# Fitting a minibinder to a Bacillales sigma factor

The surface we are covering is a mostly helical patch, with hydrophobic side chains in the middle and charged ones around the rim. It belongs to an ECF-subfamily RNA polymerase sigma-70 factor from Bacillales, possibly just one domain of it.

Here is the target: MSESFLDCYDHYFDDIYRYVLHKTCNKWDTEELVSDIFRKAFEHFDLSKAYTYKKAWLMVIARNTVIDFYRKKGRVTVKENMEPYLEPYNFQDALEEKDEIECLKKSMNLLPDLDSEIIQLRYFSKMKFREISELLQQPEATLRVKATRIMKKLGVLISHCLECDERKGCRKADEPIQTGACSERGV

And here is our starting binder: MNPYFFYLAMFYLVRLASRGPKPDELEELYDELEEIIENVTDEKEVRKQLREKAREFEEKKRQ

Predicted structure:
């Protein structure tokens, strides 16, 4: 099984991009970080090693790169960079839809970091639970139960957000959209 | 893939998760919604198919 580094790049670029985009909510930061991630991956790629889970290996680099990015950026607030990415190219009639995605993103930000990580790895990066188990060092069965429980919690949070229905003042409360780091809004 | 369609599919998946699906049901639903956004390029059609799939799942759970 000889995958060159270029094969890694071609196979996993989209998964890494989506992961980083979810973390930054900013196209420009995402492109910078993805470039850094694959540069670091190239520097550490060892053709003599057997990579059982190349995607999981890349995700380690991606996670560390994002963490370092926010560690440096912790002295700078950038909470308003989310909106341009969410503007649909042709969705002027989609005010409900815009609120749906906003509520999803707000609800994701209310999750503890580890819970959010599980969801992002499974559903945004499309990692299998077995691969996530290797990355996070938690049993696969535990991750499956946690993911279901977290998704159920998100469903409740989204329903609450939608009932407040946007422009009627759902945002007037000092509701924290983020848990202090980046909104994934940052998130 | 269009990131907007992906977020929309995730929205429906998460809403349905509040109905208490079992882990296997949630994973099956995820695969079905992703298939829609991979195969359909028109936004109105994507929304239509995502909504129909969500309704089918909710009706199934009520039984």
């Amino acid at each position: 099984m000889s995958e060159s580094f270029l094969d890694c790049y071609d196979h996993y670029f989209d998964d890494i991009y989506r992961y980083v985009l979810h973390k930054t909510c900013n196209k420009w930061d995402t492109e910078e970080l993805v470039s850094d991630i694959f540069r670091k991956a190239f520097e550490h790629f060892d053709l003599s090693k057997a990579y059982t889970y190349k995607k999981a290996w890349l995700m380690v680099i991606a996670r560390n790169t994002v963490i370092d990015f926010y560690r440096k950026k912790g002295r700078v607030t950038v909470k308003e960079n989310m909106e341009p990415y969410l503007e649909p190219y042709n969705f002027q009639d989609a005010l409900e839809e815009k609120d749906e995605i906003e509520c999803l993103k707000k609800s994701m930000n209310l999750l503890p970091d580890l819970d959010s990580e599980i969801i992002q790895l499974r559903y945004f990066s499309k990692m299998k639970f077995r691969e996530i188990s290797e990355l996070l060092q938690q049993p696969e069965a535990t991750l499956r139960v946690k993911a279901t429980r977290i998704m159920k919690k998100l469903g409740v949070l989204i329903s609450h957000c939608l009932e407040c229905d946007e422009r009627k003042g759902c945002r007037k409360a000092d509701e924290p959209i983020q848990t202090g780091a980046c909104s994934e809004r940052g998130v | 893939m269009n990131p907007y369609f992906f977020y929309l599919a995730m929205f429906y998946l998460v809403r349905l998760a509040s109905r208490g699906p079992k882990p296997d049901e949630l994973e099956e639903l995820y695969d079905e919604l992703e298939e829609i956004i991979e195969n359909v390029t028109d936004e109105k059609e994507v929304r239509k198919q995502l909504r129909e799939k969500a309704r089918e799942f909710e009706e199934k759970k009520r039984q």

The binder lays its first helix along the patch, while its second and third reach the rim. Every structure and binding effect you will see is computed, not measured. Each mutant is built on the best binder so far, our baseline, and compared with it.

## Ser18 to Ala

We begin with Ser18 to Ala, and predicted affinity matches the baseline. Both residues rest against the target's Gly155, so the hydroxyl seems dispensable. We keep serine.

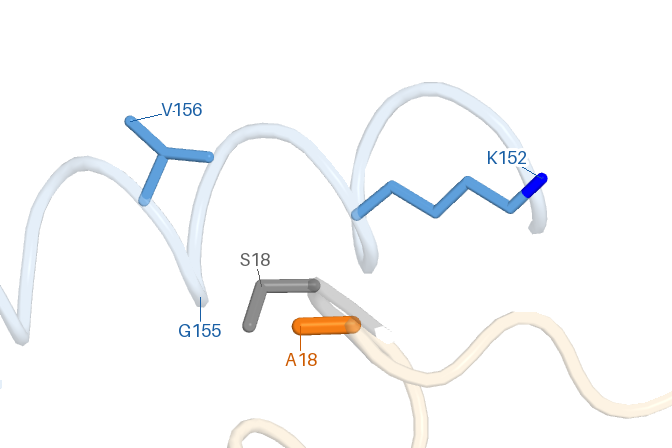
Ser18 to Ala near target Lys152, Gly155 and Val156, with the old side chain gray, the new one orange and target residues blue. In every panel, a dashed line is a polar contact in that particular model; some don't hold up in repeat predictions, and the text doesn't count them.

## Ala17 to Val

With Ala17 to Val, the modelled grip loosens. Alanine sits on the target's Met151. Valine also reaches target Lys152, but the binder's Ser18 leaves target Gly155. A branched side chain may prop the helix away from the surface.

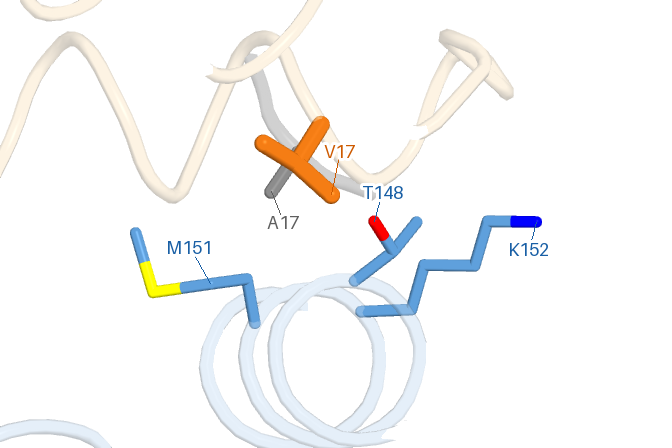
Ala17 to Val beside target Thr148, Met151 and Lys152.

## Pro3 to Lys, Leu13 to Met, Val14 to Ile, Ser18 to Arg

This mutant is predicted to bind about as well as the baseline. Met13 and Ile14 keep their predecessors' hydrophobic partners, Lys3 grazes target Leu21, and Arg18 adds a hydrogen bond to target Ser159. The extra contacts bring no net gain, so the baseline stands.

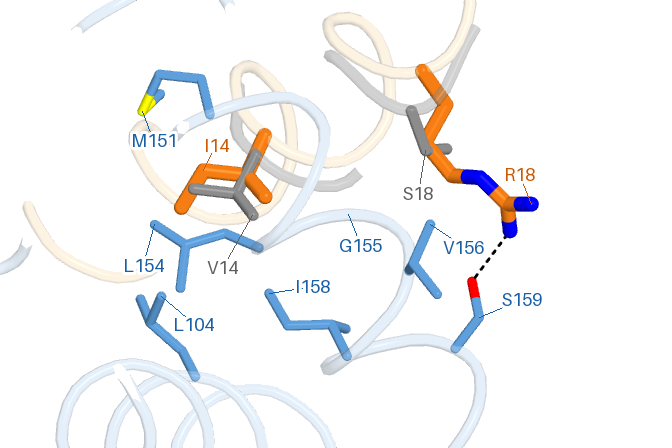
Val14 to Ile and Ser18 to Arg, with target Met151, Leu154, Ile158 and Ser159.

## Pro3 to Ser

Given Pro3 to Ser, we expect improved binding. Neither residue touches the target steadily, so contacts offer no explanation; serine may simply suit the start of this helix. Ser3 joins the baseline.

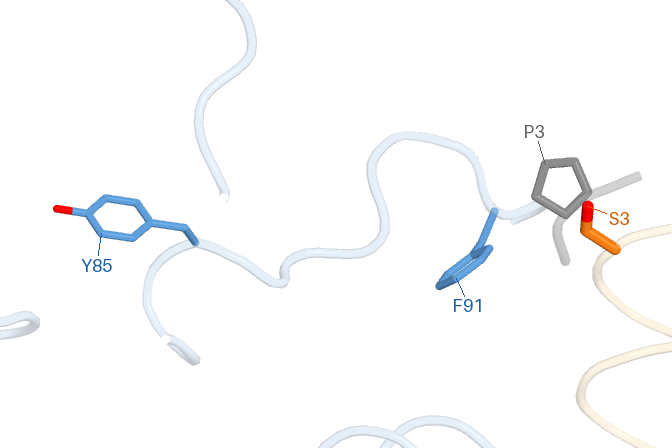
Pro3 to Ser, with target Tyr85 and Phe91.

## Val14 to Leu

Change Val14 to Leu, and predicted affinity falls. Leucine meets the same target residues as valine, Met151, Leu154 and Ile158, but the binder shifts and its Leu26 loses target Met151. Leucine's shape probably fits poorly here, and we discard it.

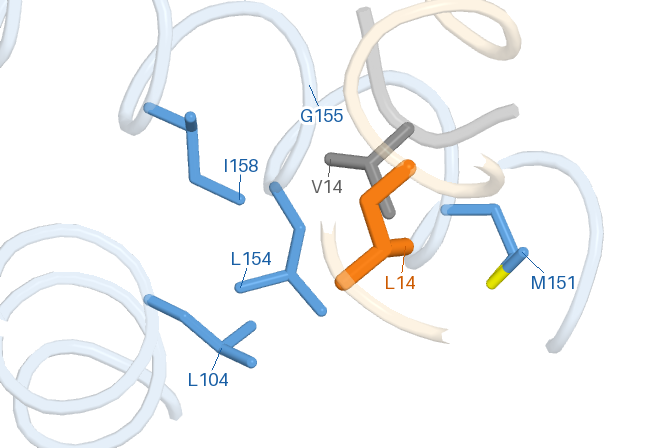
Val14 to Leu among target Met151, Leu154 and Ile158.

## Val14 to Ala

With Val14 to Ala, the modelled grip tightens. Alanine retains only target Leu154, but the binder's Tyr7 now reaches target Leu104, and its Arg15 reaches target Ile158. Less bulk plausibly lets the whole helix settle better. We carry Ala14 forward.

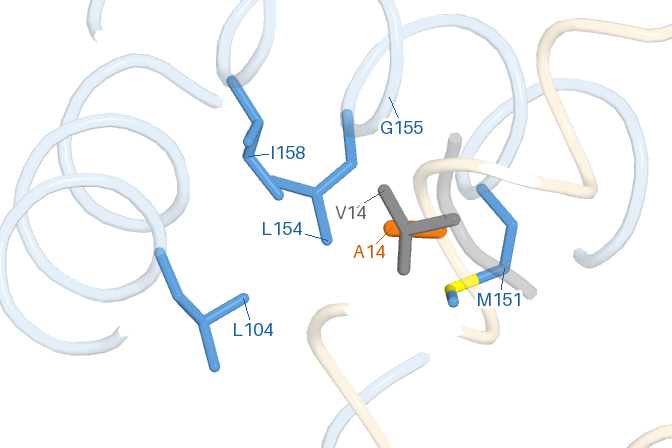
Val14 to Ala among target Met151, Leu154 and Ile158.

## Pro21 to Ala

The Pro21 to Ala mutant is predicted to bind more avidly than the baseline. Either residue only brushes target Thr148 from a loop. Farther off, the binder's Met10 gains target Met108 and Ile119, and Leu8 gains target Glu97, though some other contacts disappear. Perhaps a more flexible loop lets the helices reseat. Ala21 stays.

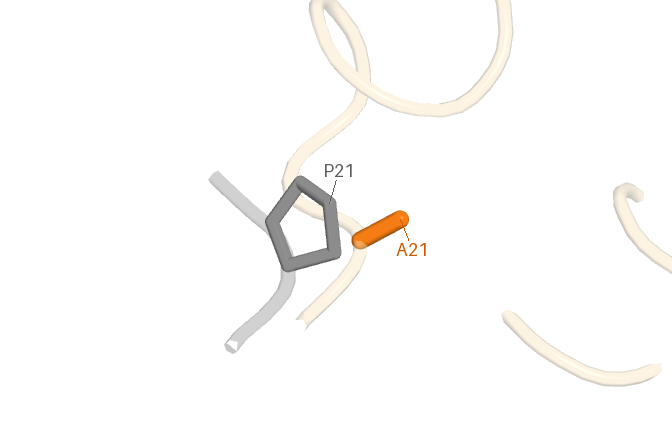
Pro21 to Ala, with no target residue near enough to draw.

## Phe6 to Val, Leu8 to Ile, Leu13 to Tyr, Glu27 to Leu

Given these mutations, expected binding is greatly diminished. Val6 keeps target Phe124 but loses Arg18 and Lys126, and Ile8 hardly reaches target Ile101. Tyr13 keeps leucine's partners, while Leu27 gives up the salt bridge to target Arg122. Lost packing and lost charge pairing could both matter; we cannot separate them.

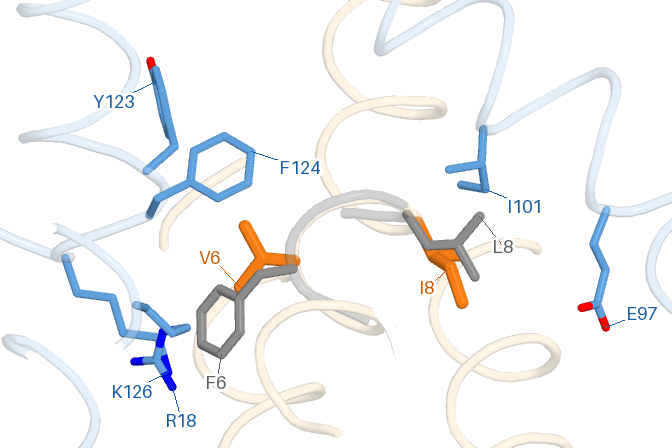
Phe6 to Val and Leu8 to Ile, with target Arg18, Glu97, Ile101, Phe124 and Lys126.

## Pro23 to Leu

For Pro23 to Leu, predicted affinity is about level with the baseline. At the start of the second helix, leucine trades proline's contact with target Thr148 for Phe129 and Arg144. It looks like an even exchange, and proline remains.

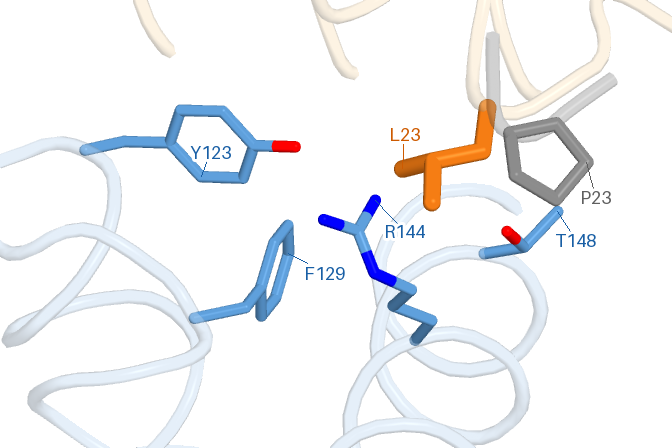
Pro23 to Leu near target Phe129, Arg144 and Thr148.

## Leu13 to Phe

With Leu13 to Phe, the modelled grip slackens. The ring still lies against target Tyr123 and Met151, but the binder moves. Its Tyr4 loses a hydrogen bond to target Glu97, and its Phe6 leaves target Arg18 and Lys126. Extra bulk here may lever the helix's far end out of place.

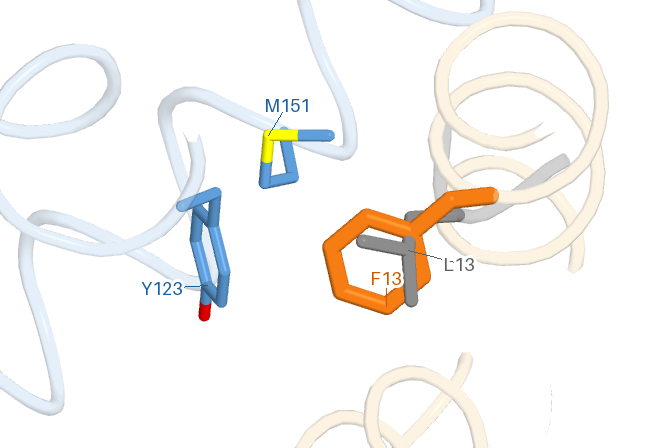
Leu13 to Phe against target Tyr123 and Met151.

## Pro23 to Met

The Pro23 to Met mutant is predicted to bind much like the baseline. Methionine keeps target Thr148 and adds Phe129 and Ala147, while the binder's Leu13 and Leu26 lose contacts. This edge seems tolerant, and again we keep proline.

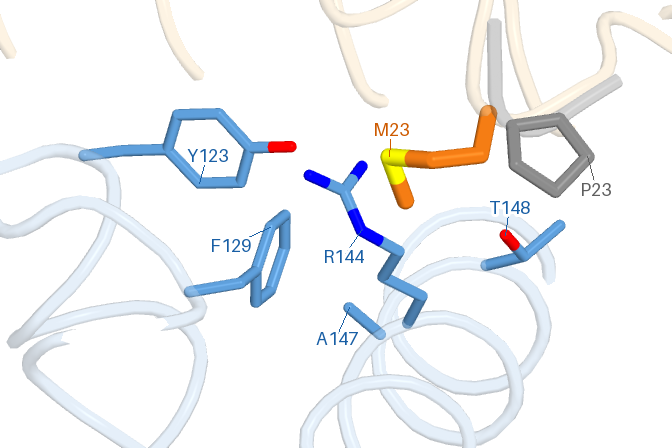
Pro23 to Met near target Phe129, Ala147 and Thr148.

## Tyr4 to Gly, Ala14 to Trp, Leu26 to Arg, Arg47 to Asp

Given this combination, expected binding drops sharply, and the binder cannot be placed with confidence. Previously, Tyr4 and Arg47 engaged target Glu97, Ala14 met target Leu154, and Leu26 met target Thr148. Tryptophan could crowd the interface and aspartate could repel Glu97, but no single culprit is established.

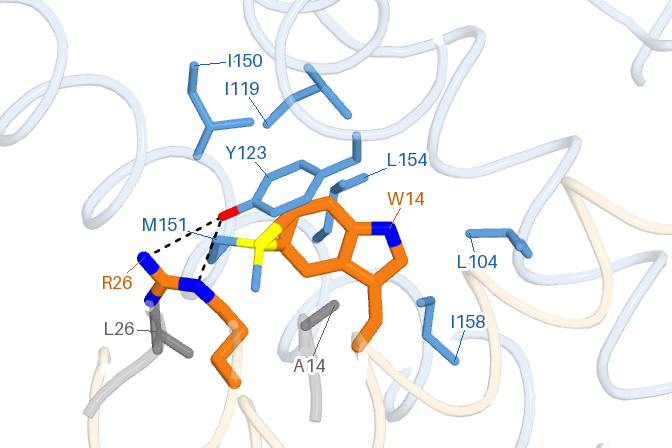
Ala14 to Trp and Leu26 to Arg, with target Tyr123, Met151, Leu154 and Ile158.

## Ala17 to Asp

Change Ala17 to Asp, and predicted affinity falls steeply. Aspartate keeps target Met151 and Lys152 and adds a hydrogen bond to the latter's backbone, but the binder's Leu13 loses target Met151 and its Leu26 loses target Thr148. As with valine, space seems short, and burying a charge probably adds to the cost.

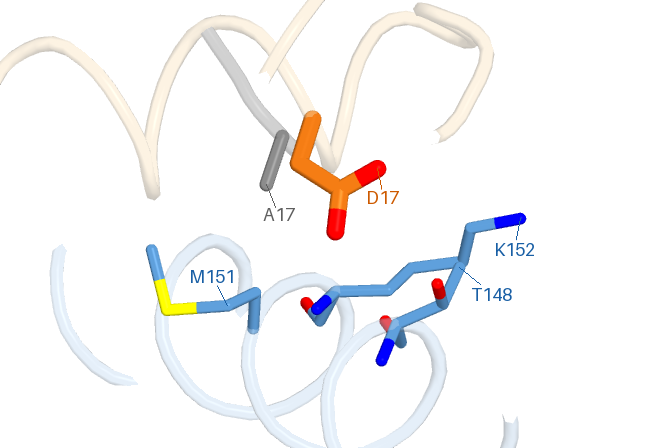
Ala17 to Asp beside target Thr148, Met151 and Lys152.

## Tyr4 to Arg, Leu8 to Gln, Met10 to Leu, Pro23 to Gly

Here the modelled grip is about unchanged. Leu10 keeps methionine's partners and adds target Leu104, Phe124, Met151 and Leu154. Meanwhile, Arg4, Gln8 and Gly23 only skim surfaces their predecessors held. Central gains may offset peripheral losses, and the baseline stands.

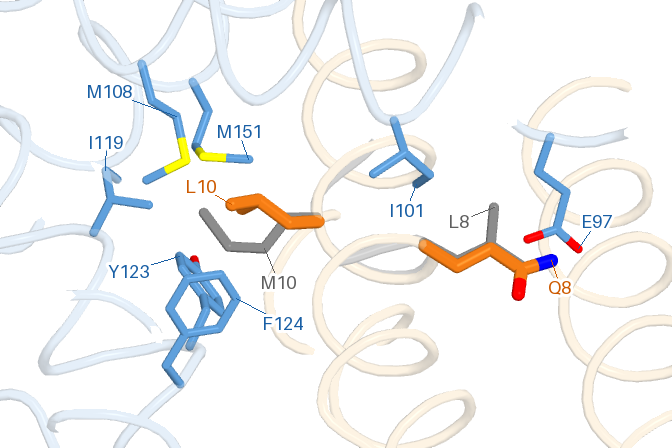
Met10 to Leu and Leu8 to Gln, with target Glu97, Ile101, Met108, Ile119 and Tyr123.

## Lys22 to Gly

The Lys22 to Gly mutant is predicted to bind about as well as the baseline. Both loop residues merely graze target Thr148, so the side chain probably contributes little. We keep lysine.

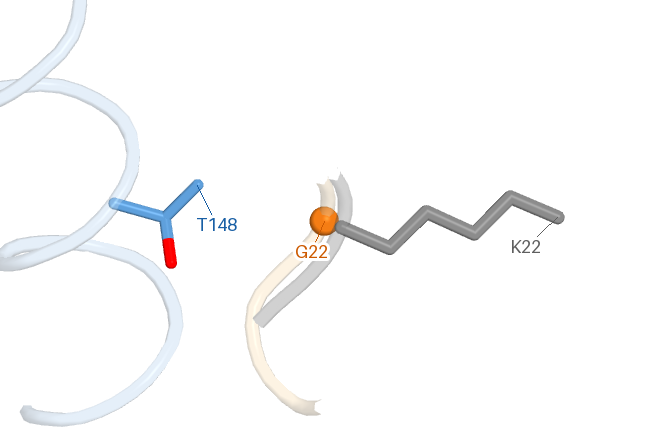
Lys22 to Gly near target Thr148.

## Tyr4 to Met, Tyr7 to Lys, Ser18 to Ala, Glu34 to Val

Given these mutations, we expect improved binding. Met4 rests on target Glu97 without tyrosine's hydrogen bond. Lys7 loses target His22 but keeps Ile101, Leu104, Lys105 and Phe124, presumably through its carbon chain, despite sharing Lys105's charge. Ala18 stays on target Gly155, and Val34 gives up a salt bridge to target Lys126.

The binder's Tyr30 gains a hydrogen bond to the backbone of target Arg122, but the contacts don't clearly explain the gain. Ala18 alone was neutral earlier, and the others are untested singly. We keep all four.

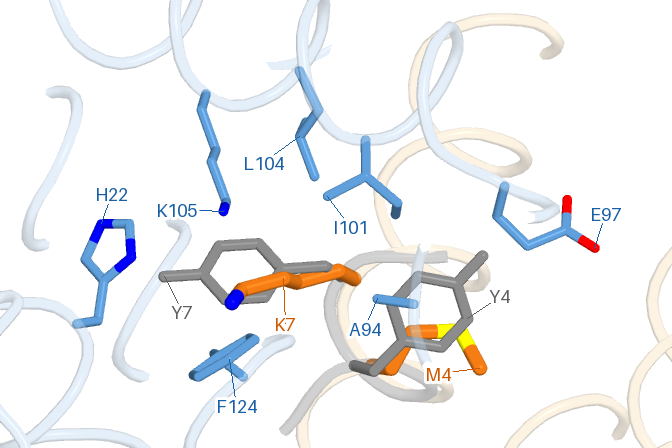
Tyr7 to Lys and Tyr4 to Met, with target His22, Glu97, Ile101, Lys105 and Phe124.

## What this target wants

That mutant is our best overall: MNSMFFKLAMFYLARLAARGAKPDELEELYDELVEIIENVTDEKEVRKQLREKAREFEEKKRQ

It carries Ser3, Met4, Lys7, Ala14, Ala18, Ala21 and Val34. It is predicted to bind far better than the starting design, with a confidently modelled interface.

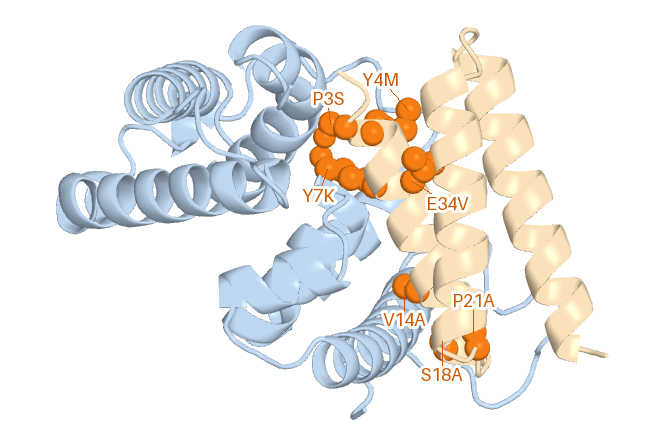
The final complex, with the target pale blue, the binder pale orange and side chains that differ from the start as orange spheres.

The predictions favor a first helix with large hydrophobic residues in some places and small ones in others. The binder's Phe6, Met10 and Leu13 cover the region around target Tyr123 and Phe124, its Leu8 meets target Ile101, and its Phe11 meets target Ile158 and Leu162. Facing the target's Met151 to Gly155, alanine is preferred at binder positions 14 and 17, while 18 is more tolerant.

At the rim, the favored design pairs binder Glu27 with target Arg122, Glu38 with target Lys126, and Arg47 with target Glu97, while Tyr30 hydrogen-bonds to the target backbone. None of these was tested alone. Away from the core, the predictions favor serine at binder position 3 and alanine at 21 over proline, and show little preference at 22 and 23.

They advise against phenylalanine at 13, leucine at 14, and branching or negative charge at 17. On this surface, an added contact seems worth less than letting the helix sit comfortably.